Designing a minibinder against 6-carboxy-5,6,7,8-tetrahydropterin synthase

A glutamate set among histidines and arginines marks this site on the target, 6-carboxy-5,6,7,8-tetrahydropterin synthase. It lies on a strand, in a surface made mostly of strands and loops.

Target sequence: MPSYLLRVLTRFEAAHHLTSYKGAPEPAHGHSWRVEAALEASALDAEGMAWDFVEVQGALRDLASRLDHRDINTVPPFDRVSPTTERIAAWFFDELAGKLPGAPLVEVTVWEGPDCSATYRP

Starting sequence of the 90-residue binder: GEEYRALIERLARRWGAERFRDAALYVIERFPDVEVYVHEDSESVSVSLRRGGKQILVFHSPLDGRRSFWILDLDSDEEVTKEELERRLQ

A model of the two together, with the target as the first chain:
């Protein structure tokens, strides 16, 4: 059966470091981060839309703004757990699901720079 | 030290960021025991400074030509201007 996969992306600039990498904290460093949310629907509404991109985009930008121009290691829960790309993706998913109740959110992908990403699927 | 000066000058020329160069050199010249770490990829460059094992500053710039670099004071998690940094280090 066909379905629609909607993707919405935003960017932010932030510093982070892994609190243990091969047994030692790594140096702090910045990345240009990207985060992409994916929604999956099997039906369209009367206007031919599966979900409103503007709503998703606004929520995603709001969450990204909490990390933008910050040290991610200071933003809970990353003040207590190492901010790996995997955990950042899960954080975005969980926060976004709370901001968009009923949205058919299926995954979040976070890019740590241009070449490396992690995807969280609940 | 002196090896980090050449590195900072090279990075500043690469992305055209005189304010980055001025701010980073101010710190490195004032605190000769500072250690420098550079992270680069195709989308951004960052320079972080450590002193006595403690991470103190990050300078970060996207390379897209439209956004300027920023300075992060890692103790306070506050973005600072060069002028604020100079005041804090007096």
């Amino acid at each position: 059966m066909p379905s629609y996969l909607l993707r919405v992306l935003t960017r932010f600039e932030a510093a982070h470091h892994l609190t243990s990498y091969k047994g030692a904290p790594e140096p702090a460093h910045g990345h240009s981060w990207r985060v992409e949310a994916a929604l999956e629907a099997s039906a369209l509404d009367a206007e031919g839309m599966a979900w409103d991109f503007v709503e998703v985009q606004g929520a995603l930008r709001d969450l990204a703004s909490r990390l933008d121009h910050r040290d991610i290691n200071t933003v809970p829960p990353f003040d207590r757990v190492s901010p790996t790309t995997e955990r950042i993706a899960a954080w975005f998913f969980d926060e976004l699901a709370g901001k968009l109740p009923g949205a058919p959110l299926v995954e979040v992908t976070v890019w740590e720079g241009p070449d490396c990403s992690a995807t969280y699927r609940p | 030290g002196e090896e980090y000066r050449a590195l900072i000058e090279r990075l500043a020329r690469r992305w055209g960021a005189e304010r980055f160069r001025d701010a980073a050199l101010y710190v490195i010249e004032r605190f000769p025991d500072v250690e420098v770490y550079v992270h680069e990829d195709s989308e951004s460059v960052s320079v972080s400074l450590r002193r006595g094992g403690k991470q103190i500053l990050v300078f970060h710039s996207p390379l897209d030509g439209r956004r300027s670099f920023w300075i992060l004071d890692l103790d306070s998690d506050e973005e600072v201007t060069k002028e604020e940094l100079e005041r804090r280090l007096q």

All structures and outcomes here are computed, so statements about binding describe the predicted interface and have not been tested by experiment. Every edit is to the binder, and each trial is built on and compared with the best design so far.

Trial 1. Ser44Asn/Ser46Gly/Arg67Leu changes a serine with little contact, a serine hydrogen-bonded to the backbone of target Gly30, and an arginine salt-bridged to target Glu13. Predicted binding is reduced, and the starting design stays. The binder shifts, with Asn44 bonding to target Ser32 and Leu67 meeting target His69. These gains may not repay the lost hydrogen bond and salt bridge.

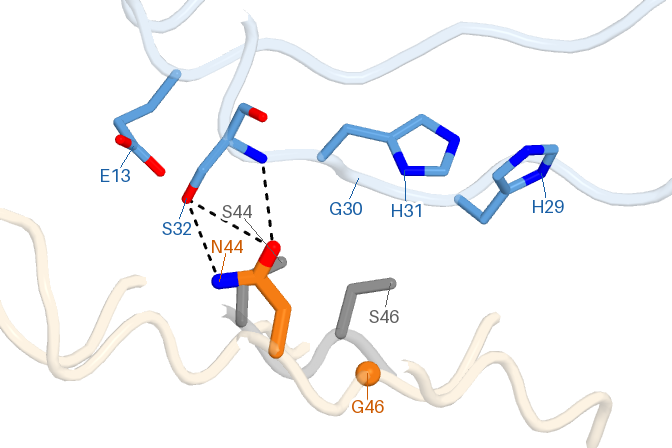
Ser44Asn/Ser46Gly near target Gly30, His31 and Ser32, with old side chains gray, new ones orange and target residues blue. Here and below, any dashes link polar atoms that lie close in one sampled model; only those that persist from model to model count as bonds in the text.

Trial 2. In Gln55Tyr/Leu72Arg, the glutamine bonds to the backbone of target Glu26 and Ala28, and the leucine rests against target Arg70 and Asp71. The pair is computed to be unfavorable and is dropped. Tyr55 preserves the glutamine's contacts, but Arg72 finds no steady partner, and binder Trp70 leaves target Glu13 and Ala14. A positive charge may be poorly placed near target Arg70.

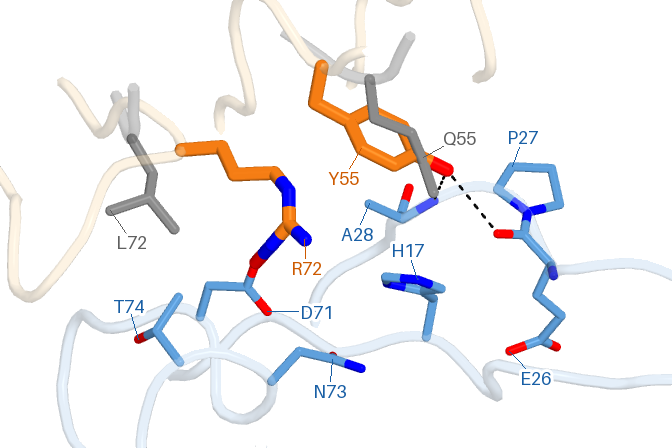
Gln55Tyr/Leu72Arg with target Glu26, Pro27, Ala28 and Asp71.

Trial 3. His39Arg/Ser48Gln replaces a histidine lying against target His29 and His31 and a serine bonded to the backbone of target Ala28. The predicted effect is negative, so neither edit is kept. Arg39 bonds to target His29 and Gln48 retains the backbone bond, but the binder moves and loses contacts at target Ala15 and Glu26. The longer side chains may need more room than the original pose allows.

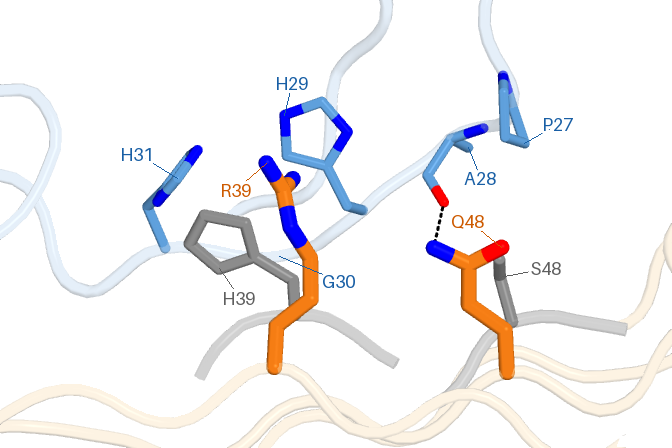
His39Arg/Ser48Gln beside the target stretch from Pro27 to His31.

Trial 4. Asp41Asn/Ser44Pro alters an aspartate touching target Pro114 and a serine that grazes target Gly30, His31 and Ser32. It is predicted to be strongly deleterious and is discarded. No reliable binding pose emerges. Proline lacks a backbone amide hydrogen and may distort the binder's second strand, though its effect cannot be separated from that of Asp41Asn.

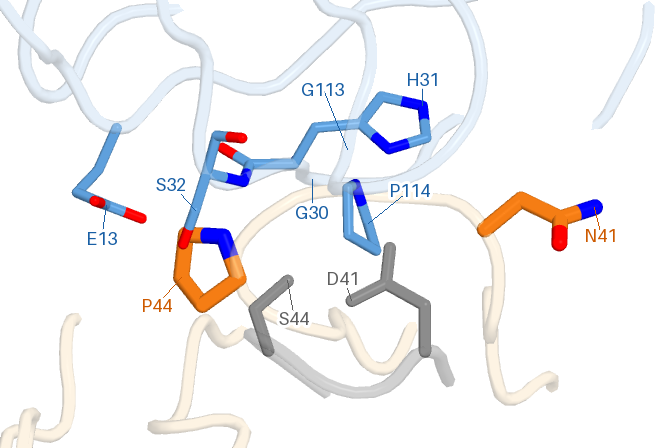
Asp41Asn/Ser44Pro laid onto the earlier pose, near target His31, Ser32 and Pro114.

Trial 5. Glu43Ala/Leu72Tyr changes a glutamate that pairs with target Arg34 and touches target Pro114, plus the leucine against target Arg70 and Asp71. Predicted binding is essentially unchanged, and the starting design stays. Ala43 still touches the proline, Tyr72 has no stable contact, and new contacts form elsewhere with target Pro27, His29 and His31. These may offset the losses, which suggests that neither old side chain is indispensable.

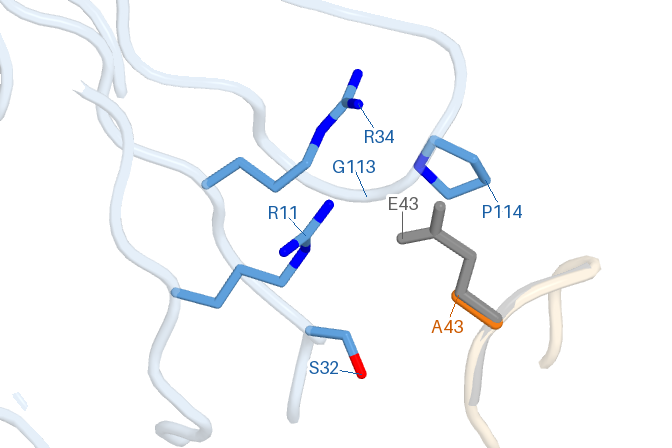
Glu43Ala with target Arg34 and Pro114.

Trial 6. Asp41Arg/Gln55Met/His60Trp/Asp77Lys spans the interface. The first three old residues contact target Pro114, Ala28 and Glu13 respectively, while Asp77 forms a salt bridge with target Arg70 and hydrogen bonds to target Thr74 and the Asp71 backbone. The set is predicted to be harmful and is rejected. In a shifted pose, Arg41 meets target His31, Met55 and Trp60 largely disengage, and Lys77 touches only target Thr74. Reversing the charge beside target Arg70 is one plausible cost.

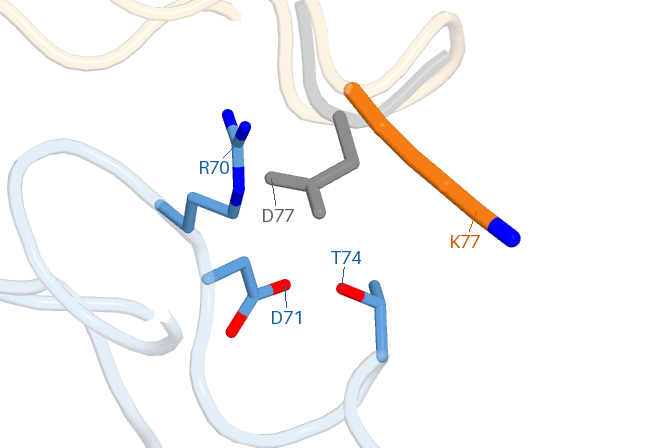
Asp77Lys with target Arg70, Asp71 and Thr74.

Trial 7. Glu43Phe/Gln55Arg/Pro62Ala replaces the partner of target Arg34, the glutamine bonded to the target backbone, and a proline against target Glu13. Predicted binding is greatly reduced, and the edits are dropped. Phe43 spreads over target Ser32, Arg34, Gly113 and Pro114, Arg55 pairs with target Asp71, and Ala62 makes little contact. Losing the glutamine's backbone bonds and the packing around target Glu13 may outweigh these additions.

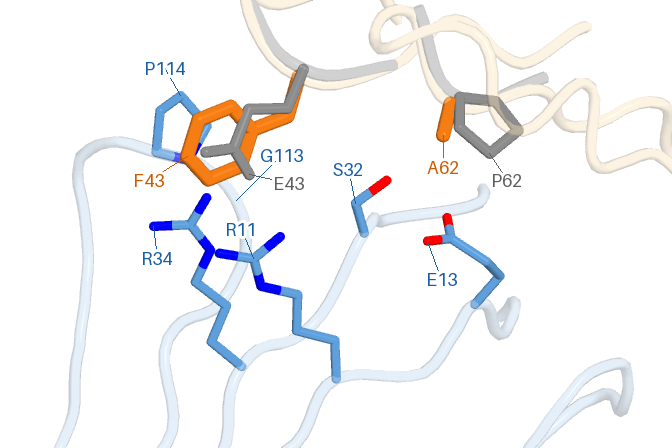
Glu43Phe/Pro62Ala with target Glu13, Ser32, Arg34 and Pro114.

Trial 8. Ser46Asn/Asp77Glu lengthens the serine bonded to target Gly30 and the aspartate held by target Arg70, Asp71 and Thr74. The pair is computed to be highly unfavorable and is set aside. The binder cannot be placed with confidence. Since both edits conserve charge, side-chain length or shape probably matters at one or both positions.

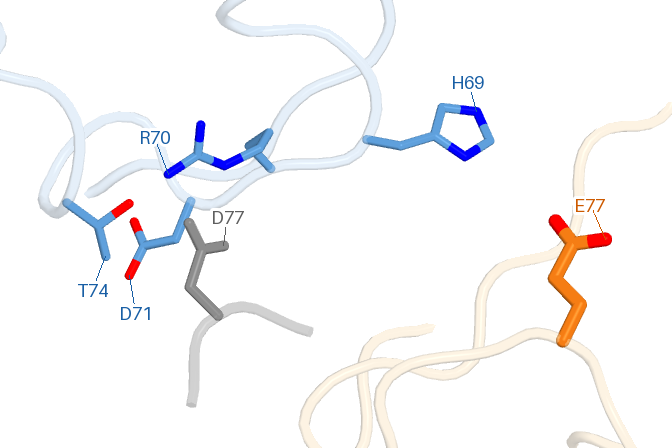
Asp77Glu laid onto the earlier pose, with target Arg70, Asp71 and Thr74.

Trial 9. Ser44Leu/Gln55Phe/Asp77Tyr puts bulkier side chains in place of the serine near target Ser32, the glutamine on target Ala28 and the aspartate paired with target Arg70. The predicted effect is strongly negative, and nothing is carried forward. There is no dependable pose to inspect, but removing the aspartate's polar network is a reasonable suspect.

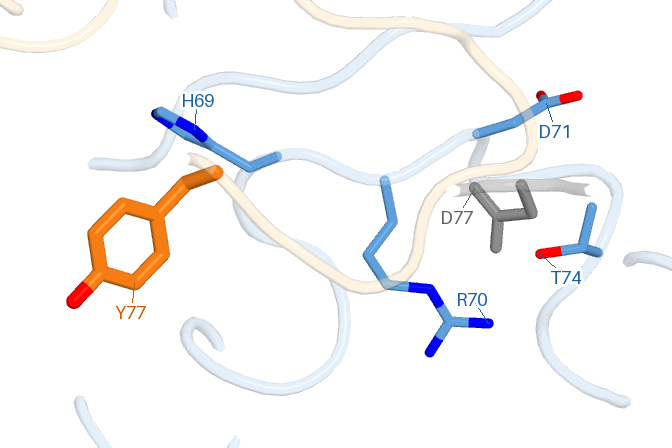
Asp77Tyr laid onto the earlier pose, with target His69, Arg70, Asp71 and Thr74.

Trial 10. Tyr37His/Phe59Tyr/Trp70Phe exchanges aromatic rings. Tyr37 lies against target Pro27 and His29, Phe59 has no steady contact, and Trp70 covers target Glu13, Ala14 and His69. Predicted binding is improved, and this becomes the best design so far. The binder shifts, with His37 keeping target Pro27 and Phe70 keeping target Glu13 and His69. Tyr59 now nestles against target Glu13, Gly30 and His31, bonding to that glutamate and to the backbone of target His31 and Ser32. Its added hydroxyl is an attractive explanation, although the other edits may enable the new pose.

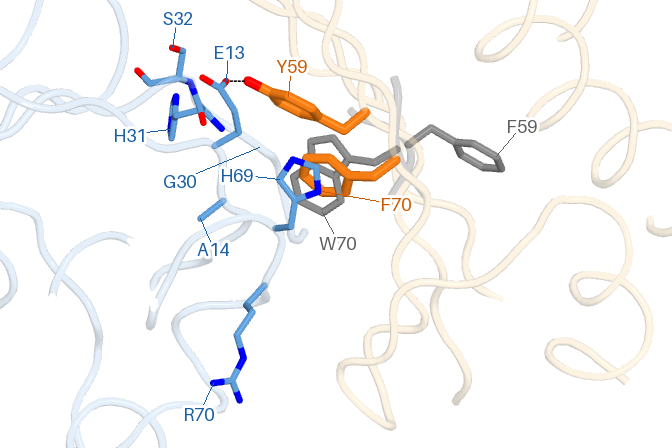
Phe59Tyr/Trp70Phe with target Glu13, His31, Ser32 and His69.

Trial 11. In Ala17Ser/Ser48Ala/Leu63Met/Ser76Thr, Leu63 touches target Arg11, Ser48 now only brushes target Ala28, and the other two have no steady target contact. The set is predicted to be beneficial, and all four edits are kept. Met63 reaches target Ser32 as well as Arg11, while the other new residues add no contacts. Flexible methionine may follow this surface better than branched leucine, though its share of the gain is not isolated.

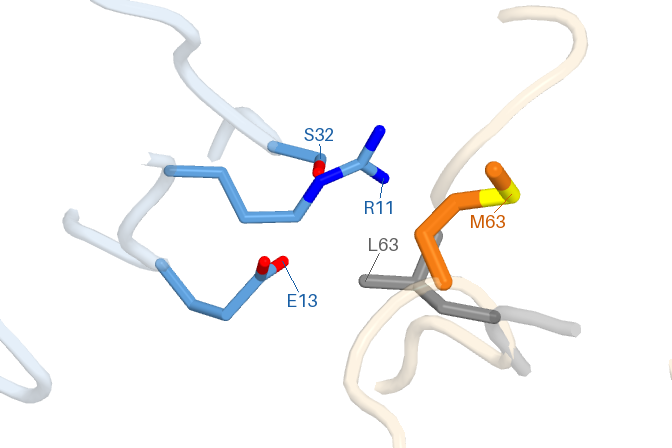
Leu63Met with target Arg11, Glu13 and Ser32.

Trial 12. Ser44Tyr/Gln55Val/Leu72Met/Glu79Ser changes two residues now in only glancing contact, along with Leu72, against target His69 and Arg70, and Glu79, bonded to target His69. It is predicted to be very harmful and is discarded. No credible pose is found. Crowding at binder position 44 or loss of the glutamate's hydrogen bond could contribute.

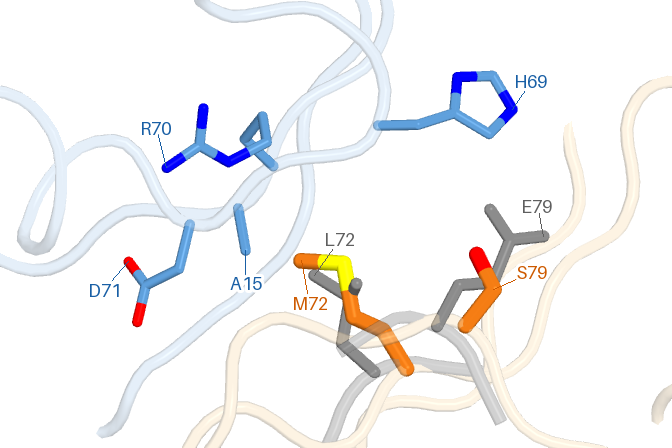
Leu72Met/Glu79Ser with target His69, Arg70 and Asp71.

Trial 13. Leu57Gln/Asp77Tyr/Glu79Arg replaces a leucine on target His29 and the acidic residues that engage target Arg70 and His69. Predicted binding is sharply reduced, so the best design so far stands. The binder again lacks a well-defined placement. Removing two negative charges and adding a positive one probably suits the surroundings of target Arg70 poorly.

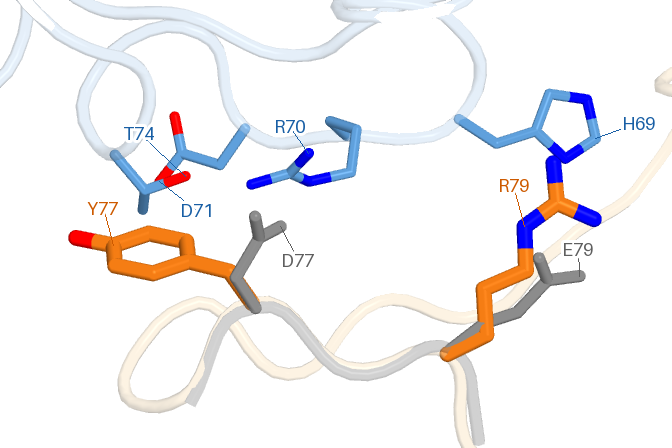
Asp77Tyr/Glu79Arg laid onto the earlier pose, with target His69, Arg70 and Thr74.

Trial 14. Trp15His/Pro62Val alters residues in the binder's first helix and third strand, neither in steady contact with the target at this stage. The pair is computed to be favorable and is carried forward. The new residues make no steady contact either, so direct interactions do not explain the gain. Elsewhere, binder Glu43 bonds to target Ser32, Met63 extends to target Glu13 and Arg34, and Tyr59 loses its bond to target Glu13. Binder Asp64 also leaves that glutamate, which may relieve repulsion between like charges.

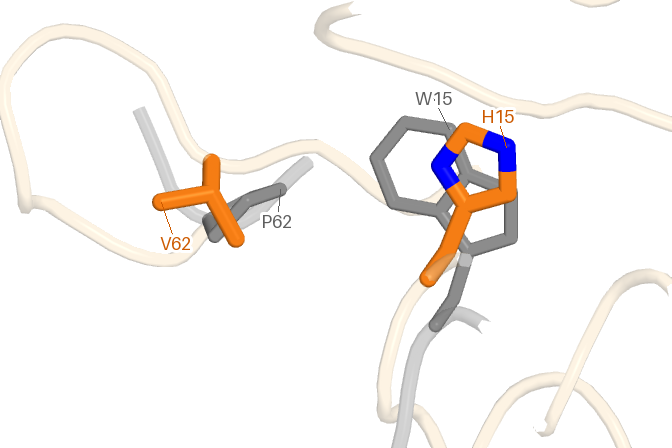
Trp15His/Pro62Val, with no target residue close enough to be drawn.

Trial 15. In Asp41Gln/Ser42Asn/Arg66Tyr/Leu72Ile, Asp41 touches target Pro114, Ser42 skims it, Arg66 has no steady partner, and Leu72 rests on target His69 and Arg70. The set is predicted to be deleterious and is dropped. Gln41 bonds to target His31 and the Glu112 backbone, Asn42 bonds to target Asp115, Tyr66 meets target Arg11, and Ile72 moves to target Asp71. With so much gained, the contacts do not readily explain the result.

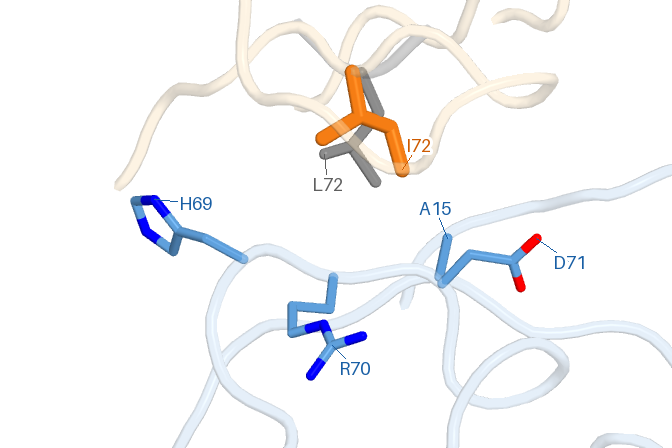
Leu72Ile with target His69, Arg70 and Asp71.

Trial 16. His37Phe/Asp77Tyr changes the histidine on target Pro27 and the aspartate bonded to target Arg70, Asp71 and Thr74. The predicted effect is strongly negative, and both edits are rejected. Phe37 keeps the proline contact, but Tyr77 holds nothing steadily, the binder shifts, and Tyr59 parts from target Glu13. Loss of the aspartate is the likelier cause, in keeping with the earlier trials that replace it.

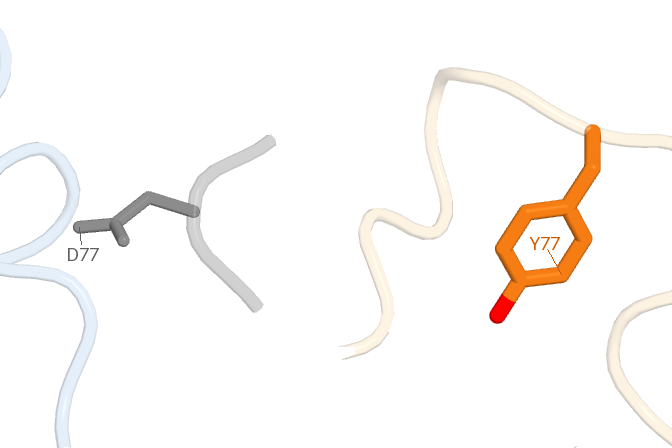
Asp77Tyr with the old binder laid onto the new pose and no target residue near enough to be drawn.

Trial 17. Glu43Ile/Asp64Glu/Leu72Val alters both acidic partners of target Arg34 and the leucine on target His69 and Arg70. Predicted binding is reduced, and the edits are not kept. Glu64 preserves its salt bridge, Ile43 retains only target Pro114, and Val72 scarcely reaches the target. Binder Met63 also loses much of its packing. Since trial 5 replaces Glu43 and Leu72 with a neutral prediction, this indirect loss may matter as much as the direct ones.

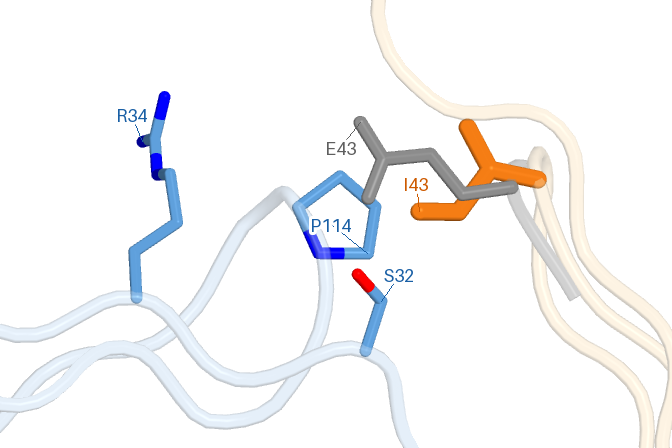
Glu43Ile with target Ser32, Arg34 and Pro114.

Trial 18. Ser46Asp/Ala48Pro/Phe70Leu replaces the serine bonded to target Gly30, an alanine just reaching target Ala28, and the ring on target Glu13 and His69. It is computed to be highly unfavorable and is discarded. Asp46 and Leu70 keep their predecessors' contacts, but Pro48 has none, and the binder's first strand loses packing against target Pro27, His29 and Pro114. A proline within the neighboring strand may distort the sheet, and the added charge could also contribute.

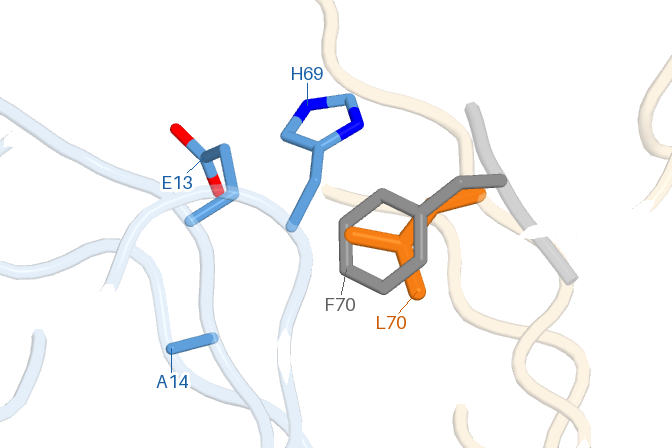
Phe70Leu with target Glu13, Ala14 and His69.

The overall best design comes from trial 14 and includes the edits of trials 10 and 11, giving Trp15His/Ala17Ser/Tyr37His/Ser48Ala/Phe59Tyr/Pro62Val/Leu63Met/Trp70Phe/Ser76Thr. Its predicted binding is greatly improved over the start, and its interface is modelled with confidence.

Final sequence: GEEYRALIERLARRHGSERFRDAALYVIERFPDVEVHVHEDSESVSVALRRGGKQILVYHSVMDGRRSFFILDLDTDEEVTKEELERRLQ

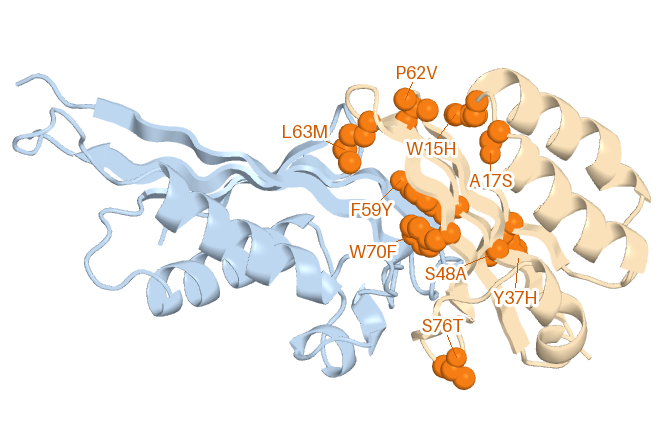
The whole final complex, with the target pale blue, the binder pale orange and side chains that differ from the start as orange spheres.

The predictions favor a short acidic side chain at binder position 77, where aspartate engages target Arg70, Asp71 and Thr74. Every trial replacing it fares worse, even with glutamate, although none changes it alone. Nearby, the favored design bonds Glu79 to target His69 and lays the hydrophobic Phe70 and Leu72 against it.

Along the target's strands, the predictions favor a design with tyrosine at binder position 59 to combine packing with backbone hydrogen bonds, flexible methionine at 63, and a small serine at 46 for the backbone of target Gly30. Acidic residues at binder positions 43 and 64 complement target Arg34, though the first is dispensable in one early variant. Binder His37 covers target Pro27, while His39 and Leu57 cover target His29.

The predictions disfavor combinations that put proline in the binder's second strand, enlarge its Ser44 or Ser46, or bring positive charge toward target Arg70. They also caution against adding contacts at the expense of an existing polar network.